# Tuning a helical minibinder against a myb-type domain

The starting design was a 93-residue helical minibinder, modelled against an HTH myb-type domain-containing protein from Rhizophagus.

Target sequence: MSKVTKEPLFTKEADKSIIDCMVNQGYETLYPNNHFAEIEKVIPEYKAKRIRQRWVDKLKPGLNRDRLSKEEKEFVVQWIKKNLGPNDEIKWKDLISDMEEEFHTLRPDNIPKNYWYTLQRKLLSKISHNEELTPLQILSLLSPNPQLTG

Starting binder sequence: SEDGDLDDDDIDEMNELFDAIADTTDPEERERLIDKLLDLLDRMVSRAGGNERVIRAVFGLFEHQLDDLEGDDFELLRRRYRWFRAQVEARLQ

Structure prediction before any mutation:
């Protein structure tokens, strides 16, 4: 028996099936709480979680994957400052929704997340600190020098 | 600041290469993109000029993206990265 990859890479055919289900067949309306599980029935070599991640990161119509503008970078920092939860939780879905309203563009989750992580790593490269920074620590270090957000 | 800071264009290129690697459905194109990614990693570490904090930041950025790549198909990339990191860390000792 040929070895089969436990989690196969997405093919053009699989991508087309996901798009067809979501866009042409209206699975989001037909199956409002389980449309990715229903898509898994169509392409059973992929788990629903992987189908969802592929959709939101690459396939969803209107996704903007260009580099963040300076204005978007500033918005991310200010939004987190205003909306950080009591346990330092960042609600990324809410940020993405508010960025869509402000800039009229839909961002995949990984782009603002990667920018936020980049800010942490840039700060760590400049200070004597070996542990990961919390969101509050990142915000505190950015306040005295807003040019570091650049 | 001693040796170079993290270059924003390099960080943006790294992020774009990781996205392209995850997105492509062509194995030959993916291999070419992985080679470009590792070449970029080498250049970013070289530009750090021995600054251990900048090198650790480069590794952290790379590992953040690498950990998000799921599946056995990226195991060769993980092995090549671990080997590269070990070589760099040995030189810092």
């Amino acid at each position: 028996m040929s070895k089969v990859t436990k989690e196969p890479l997405f093919t053009k055919e699989a991508d087309k099936s996901i798009i067809d289900c979501m866009v042409n067949q209206g699975y989001e309306t037909l199956y409002p709480n389980n449309h990715f599980a229903e898509i898994e029935k169509v392409i059973p070599e992929y788990k629903a979680k992987r189908i969802r991640q592929r959709w939101v990161d690459k396939l969803k119509p209107g996704l903007n994957r260009d580099r963040l503008s300076k204005e978007e970078k500033e918005f991310v920092v200010q939004w987190i400052k205003k909306n950080l939860g009591p346990n330092d939780e960042i609600k990324w879905k809410d940020l993405i929704s508010d960025m869509e309203e402000e800039f009229h563009t839909l961002r995949p989750d990984n782009i603002p997340k990667n920018y936020w992580y980049t800010l942490q790593r840039k700060l760590l490269s400049k200070i004597s600190h070996n542990e990961e920074l919390t969101p509050l620590q990142i915000l505190s270090l950015l306040s005295p020098n807003p040019q570091l957000t650049g | 600041s001693e040796d170079g800071d993290l270059d924003d264009d390099d960080i943006d290129e790294m992020n774009e290469l990781f996205d392209a690697i995850a997105d492509t459905t062509d194995p030959e194109e993916r291999e070419r993109l992985i080679d470009k990614l590792l070449d970029l990693l080498d250049r970013m570490v070289s530009r750090a000029g021995g600054n251990e904090r900048v090198i650790r930041a480069v590794f952290g950025l790379f590992e953040h993206q690498l950990d998000d790549l799921e599946g056995d198909d990226f195991e060769l990339l993980r092995r090549r990265y671990r080997w590269f990191r070990a070589q760099v860390e040995a030189r810092l000792q």

The binder's acidic first helix and the loop before it formed salt bridges with the target's Lys58, Arg65, Arg67, Lys122 and Lys126. Its third helix lay along the target helix bearing Asn114, Tyr117, Thr118 and Arg121, while its loops reached the target's N-terminal stretch around Leu9. All structures and shifts in binding described here were computed, and none was checked by experiment.

## 1. Mutations at Asp8, Ile11 and Glu16

The first design put isoleucine in place of Asp8, glutamate in place of Ile11 and glycine in place of Glu16, all in helix 1. The original acids had paired with the target's Lys122 and Arg67, and Ile11 had rested against its Thr118. Predicted affinity was much lower than for the starting design, and no reliable binding pose emerged. Lost charge pairs, a charge at a packing site and a helix-weakening glycine could each have contributed.

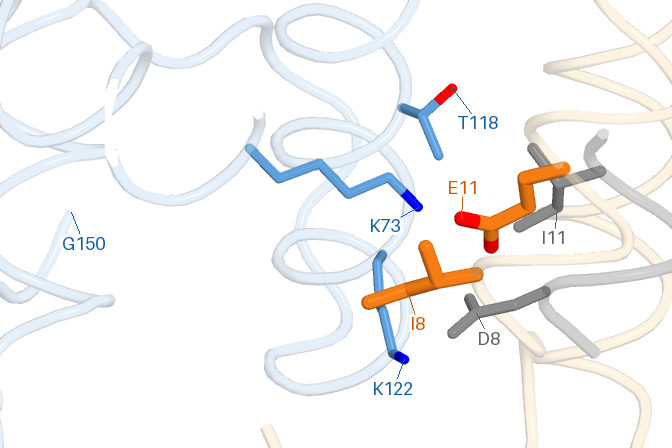
Isoleucine in place of Asp8 and glutamate in place of Ile11, with old side chains gray, new ones orange and target residues, including Thr118 and Lys122, blue. Throughout, dashed lines are the polar contacts of just the one model drawn; the text counts only contacts that most of the models share.

## 2. Mutations at Glu13 and Arg53

Glutamine went in place of Glu13, which grazed target Arg67, and tyrosine in place of Arg53, a helix 3 residue that touched target Ile127 and hydrogen-bonded to the Ser125 backbone. Predicted affinity was about the same. Tyrosine lost that bond but lay against target Ser125, Ser128, His129 and Asn130, so broader packing may have compensated.

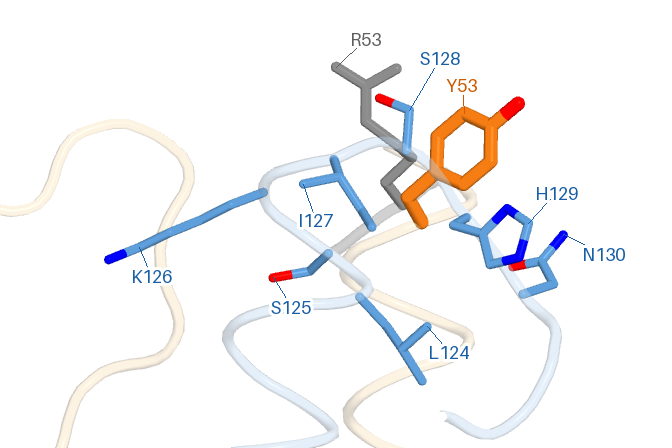
Tyrosine in place of Arg53, beside target residues Leu124 through Asn130.

## 3. Mutations at Asp8 and Arg53

This design carried glutamate in place of Asp8, the partner of target Lys122, and histidine in place of Arg53, the partner of target Ser125. It had lower predicted affinity. The longer acid paired with target Lys73 instead, while histidine met target Ser128 and Asn130. Either change of partners could have been responsible.

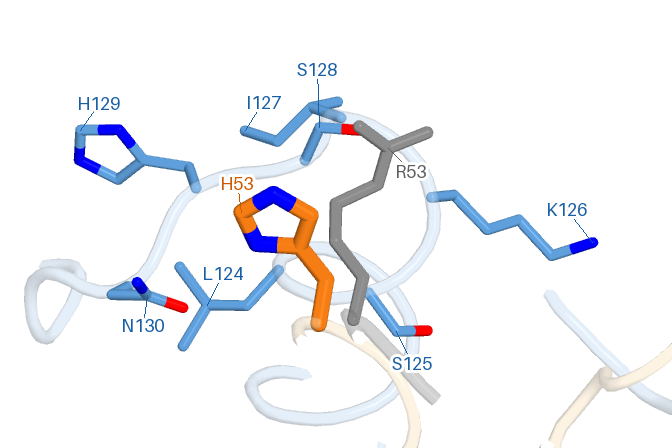
Histidine in place of Arg53, with target Ser125, Ser128 and Asn130.

## 4. Mutations at Asp8, Ala22 and Leu61

Leucine was placed instead of Asp8, with isoleucine in place of both Ala22 and Leu61. On the target, Asp8 had paired with Lys122, Ala22 had made a backbone hydrogen bond to Arg54, and Leu61 had nestled among Tyr117, Thr118 and Arg121. Predicted affinity fell sharply, leaving no trustworthy pose. The missing salt bridge or a poorly fitting branch at position 61 offered plausible explanations.

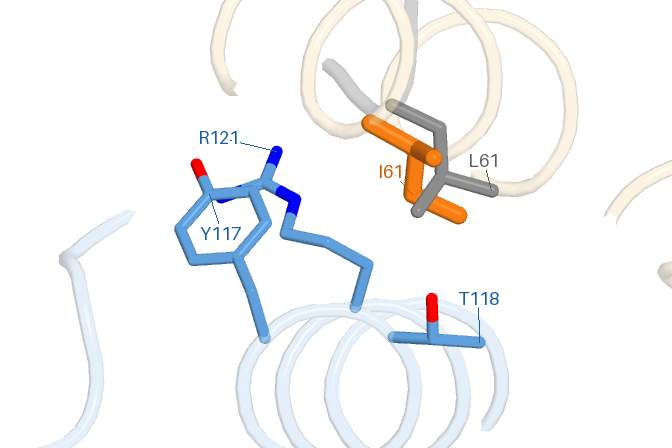
Isoleucine in place of Leu61, with target Tyr117, Thr118 and Arg121.

## 5. Mutation at Asn15

The sole mutation was threonine in place of Asn15, a helix 1 residue that brushed target Asn114. Predicted affinity was lower. Threonine made the same faint contact, so the contacts did not explain the loss.

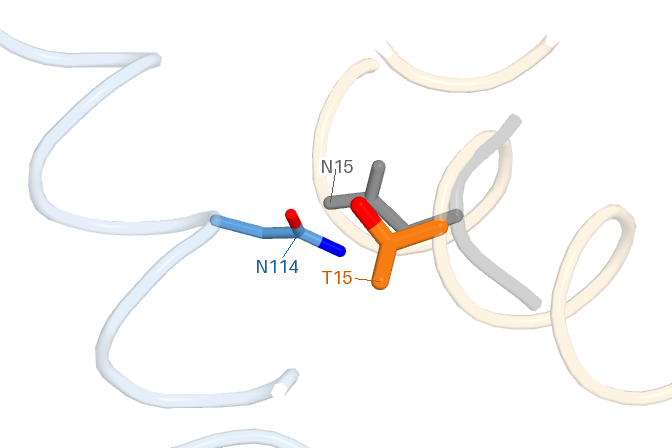
Threonine in place of Asn15, near target Asn114.

## 6. Mutations at Asp12, Arg53 and Gln65

Next came glutamine in place of Asp12, serine in place of Arg53 and threonine in place of Gln65. The originals had, respectively, paired with the target's Arg67, bonded to its Ser125 and skimmed its Asn114. The combination lowered predicted affinity. Gln12 stayed against Arg67 without a salt bridge, Ser53 hydrogen-bonded to target Ser128, and Thr65 remained peripheral. No single mutation could be blamed.

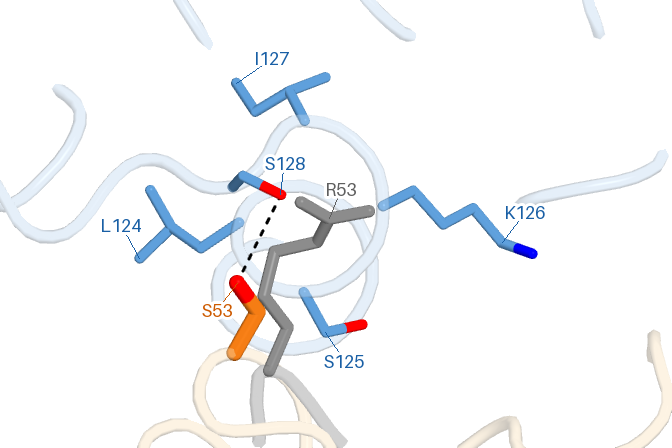
Serine in place of Arg53, alongside target residues Leu124 through Ser128.

## 7. Mutation at Ala22

Valine stood in place of Ala22, which made a backbone hydrogen bond from helix 1 to target Arg54. Predicted affinity hardly moved, and the starting design remained the running best. The bond survived, probably because it did not depend on the binder's side chain.

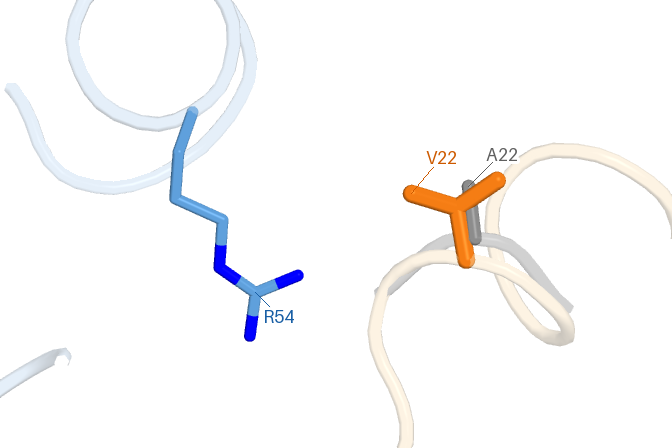
Valine in place of Ala22, next to target Arg54.

## 8. Mutations at Asp5, Leu61 and Gln65

Phenylalanine was introduced in place of Asp5, Leu61 and Gln65. Asp5 had paired with target Lys126 from a loop, Leu61 had sat against the target helix, and Gln65 had just reached target Asn114. Predicted affinity was far lower, and the binder could not be placed with confidence. The rings may have crowded the meeting of the helices, with the lost salt bridge adding to the cost.

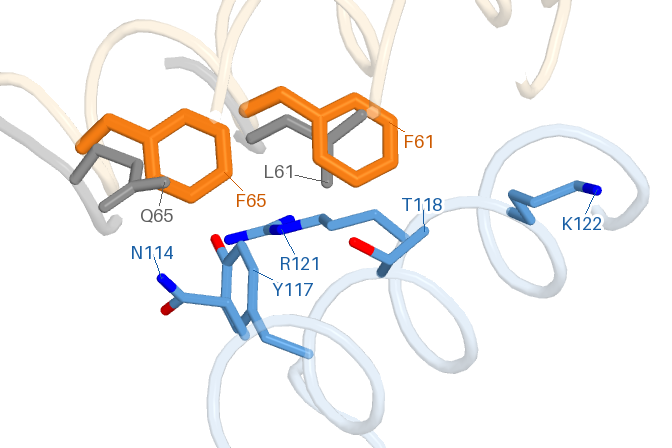
Phenylalanine in place of Leu61 and Gln65, facing target Asn114, Tyr117, Thr118, Arg121 and Lys122.

## 9. Mutations at Ile11 and Phe74

This design had histidine in place of Ile11, which touched target Thr118, and leucine in place of Phe74, a loop residue against target Leu9. Predicted affinity came out lower, with an uncertain pose. Both mutations might have weakened nonpolar packing, histidine being more polar and leucine smaller than the residues they replaced.

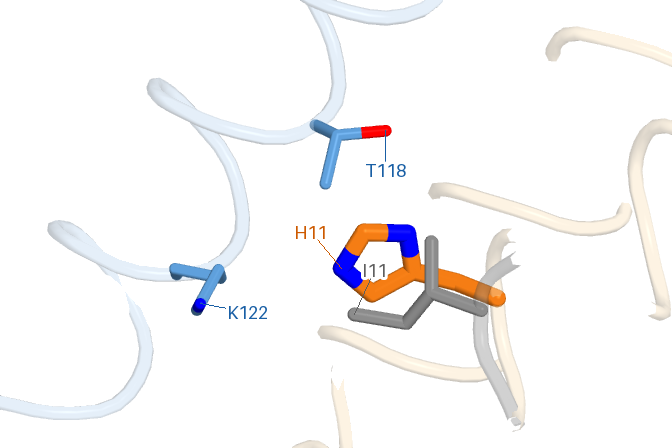
Histidine in place of Ile11, with target Thr118 and Lys122.

## 10. Mutations at Arg56 and His64

Helix 3 received serine in place of Arg56, which grazed target Asn130, and isoleucine in place of His64, which hydrogen-bonded to target Asn114 and leaned on Tyr117. The result was lower predicted affinity. Serine made no lasting contact, and isoleucine kept only the Tyr117 packing. Its inability to form a side-chain hydrogen bond was a likely factor, though not an isolated one.

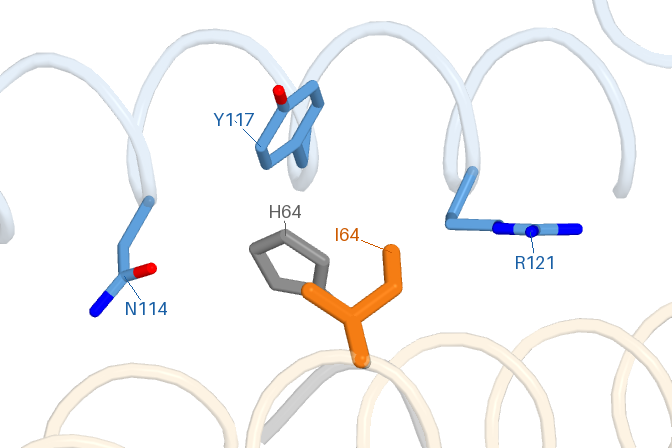
Isoleucine in place of His64, with target Asn114, Tyr117 and Arg121.

## 11. Mutation at Thr25

Tryptophan went in place of Thr25, in the loop after helix 1, where threonine touched the target's Phe10, Thr11 and Lys12. Predicted affinity was higher, and this design became the running best. Trp25 lay against target Thr11, Lys12 and Asp15 and hydrogen-bonded to Asp15. The indole probably suited this patch by combining a broad surface with an NH donor. Elsewhere, binder Asp73 gained a salt bridge to target Lys6, and binder Asp23 lost a backbone bond to target Arg54.

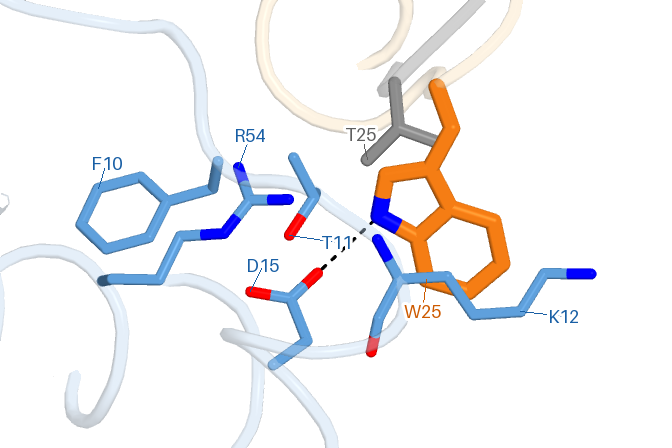
Tryptophan in place of Thr25, with target Phe10, Thr11, Lys12 and Asp15.

## 12. Mutations at Asp12, Asn15 and Asp19

With Trp25 retained, helix 1 took glutamate in place of Asp12, phenylalanine in place of Asn15 and asparagine in place of Asp19. On the target, Asp12 had paired with Arg67, Asn15 had brushed Asn114, and Asp19 had paired with Lys58 and hydrogen-bonded to Asn110. Predicted affinity rose, and all three mutations were carried forward.

Phe15 now rested against Asn114, Glu12 still touched Arg67, and Asn19 kept the Asn110 bond while meeting target Arg65. Added packing may have outweighed the salt bridges lost at positions 12 and 19 and, farther away, at binder Asp73.

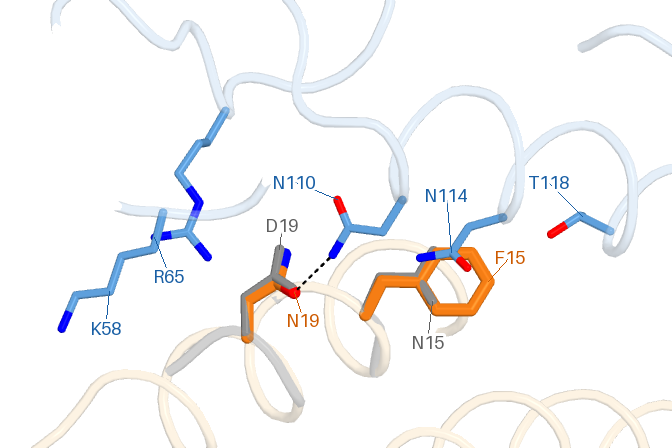
Asparagine in place of Asp19 and phenylalanine in place of Asn15, with target Lys58, Arg65, Asn110 and Asn114.

## 13. Mutations at Glu12, Asn19 and Trp25

Aspartate returned in place of Glu12 and Asn19, and threonine in place of Trp25. The outgoing residues had contacted the target around Arg67, Asn110 and Asp15, respectively. Predicted affinity dropped below that of the running best. Salt bridges to target Arg67 and Lys58 reappeared, but the Asp15 contact vanished. This was consistent with a useful role for tryptophan, although the three effects were not separated.

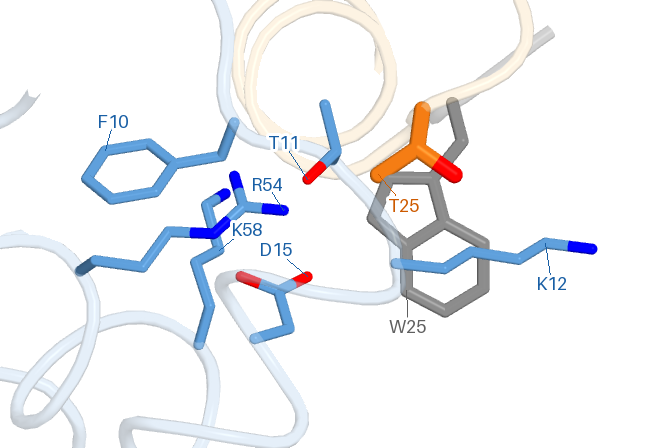
Threonine in place of Trp25, with target Thr11, Lys12 and Asp15.

## 14. Mutations at Leu6, Phe15 and Arg30

The mutations were histidine in place of Leu6, methionine in place of Phe15 and glutamine in place of Arg30. Loop residue Leu6 had lain against target Lys122 and Phe15 against target Asn114, while Arg30 in helix 2 only skimmed target Leu9. Predicted affinity was much lower, with no dependable pose. Weaker packing at position 6 or 15 was a possible cause.

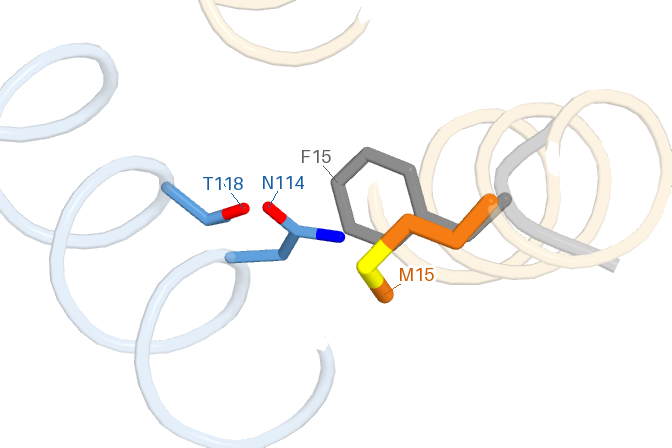
Methionine in place of Phe15, near target Asn114 and Thr118.

## 15. Mutations at Gly71 and Asp73

The loop after helix 3 took glutamine in place of Gly71, which lightly touched target Glu7 and Leu9, and glycine in place of Asp73, which rested on that leucine. Higher predicted affinity made this the running best.

Gln71 lay against target Glu7 and formed a backbone hydrogen bond with it, while Gly73 scarcely reached Leu9. Binder Asp68 and Leu69 gained backbone bonds to target Arg50, and binder Glu70 exchanged its Arg50 salt bridge for contact with Glu7. Moving the flexible glycine may have let the whole loop settle more closely, but neither mutation was tested alone.

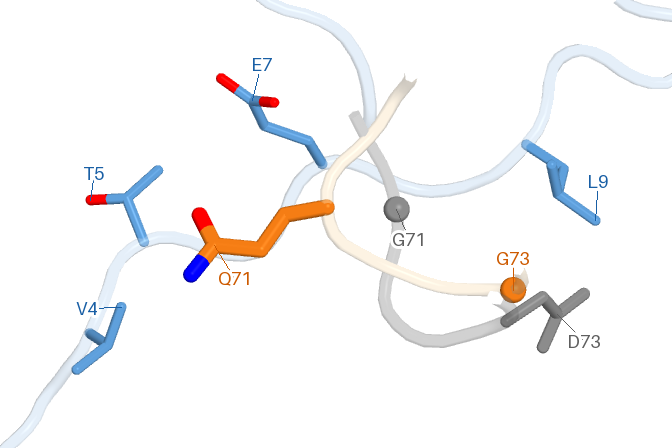
Glutamine in place of Gly71 and glycine in place of Asp73, with target Val4, Thr5, Glu7 and Leu9.

## 16. Mutation at Arg56

Glutamine was tried in place of Arg56, which now grazed target Arg121. Predicted affinity was essentially unchanged, and the mutation was not kept. Glutamine found no steady partner, suggesting that this position contributed little and that the His64 mutation had mattered more in design 10.

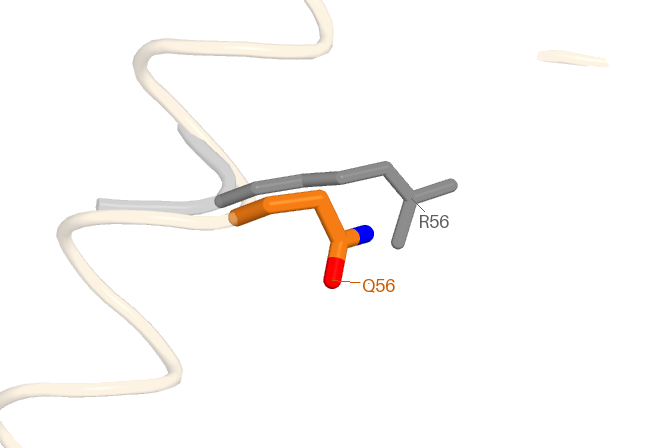
Glutamine in place of Arg56, with no target residue near enough to be drawn.

## 17. Mutation at Arg53

Histidine in place of Arg53 was now tested alone, where arginine hydrogen-bonded to target Ser125 and Ser128. Predicted affinity stayed about level, so the running best stood. Histidine touched both serines without those bonds, implying that they were dispensable. This pointed toward the Asp8 mutation as the liability in design 3, although the surrounding sequence differed.

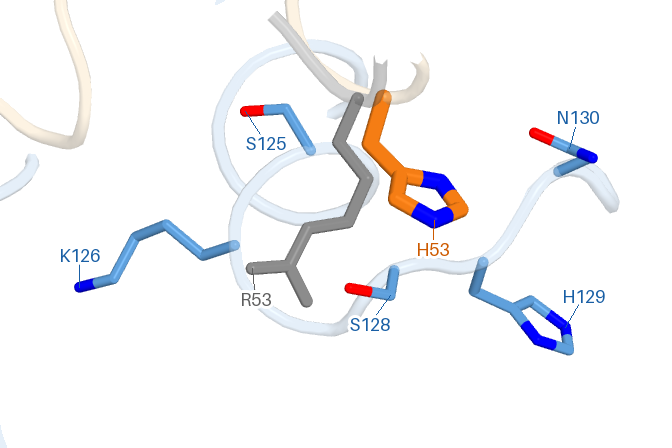
Histidine in place of Arg53, with target Ser125, Ser128 and His129.

## 18. Mutations at Leu61 and Glu70

This design put asparagine in place of Leu61, which contacted target Thr118 and Arg121, and arginine in place of Glu70, which lay against target Glu7, Pro8 and Phe10. Predicted affinity was far lower. Asn61 hydrogen-bonded to Thr118, but Arg70 only brushed Glu7, and binder Leu69 and Gln71 lost their backbone bonds to the target. Losing a hydrophobic side chain, disturbing the loop, or both apparently outweighed new contacts along helix 1.

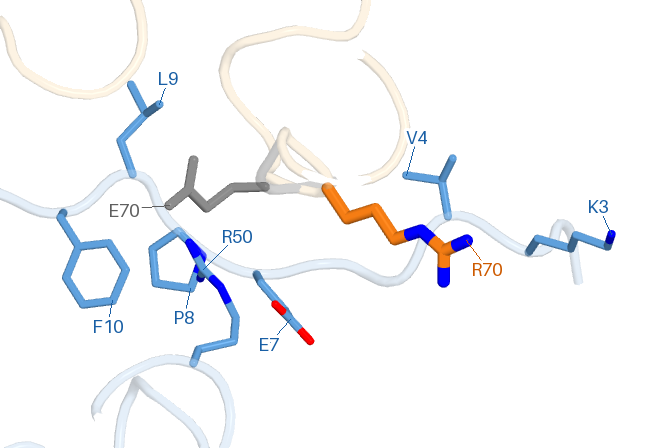
Arginine in place of Glu70, with target Glu7, Pro8, Phe10 and Arg50.

## What the predictions favored

Design 15 was the best overall, with a confidently modelled interface and far higher predicted affinity than the start. It carried Glu12, Phe15, Asn19, Trp25, Gln71 and Gly73.

Final binder sequence: SEDGDLDDDDIEEMFELFNAIADTWDPEERERLIDKLLDLLDRMVSRAGGNERVIRAVFGLFEHQLDDLEQDGFELLRRRYRWFRAQVEARLQ

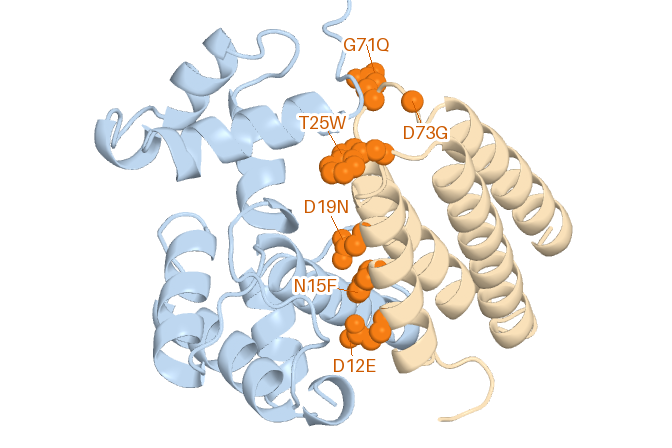
The final complex, with the target pale blue, the binder pale orange and side chains that differ from the start as orange spheres.

The predictions favored a binder with acids at positions 5, 8, 9, 16 and 23 facing the target's lysines and arginines, supported by nonpolar Leu6, Ile11, Leu61 and Phe74 and a hydrogen-bonding His64. Evidence for these came from modelled contacts and combined mutations. The clearest individual gain was tryptophan at position 25, a large ring able to donate a hydrogen bond to target Asp15. Glu12, Phe15 and Asn19 were favored as a group, as were Gln71 and Gly73, even though both sets gave up salt bridges.

Binder positions 22, 53 and 56 tolerated the single mutations tried. The predictions disfavored threonine at position 15 and combinations that replaced Asp8 or Leu61, made nonpolar contact residues polar, or loosened the loop beside target Glu7.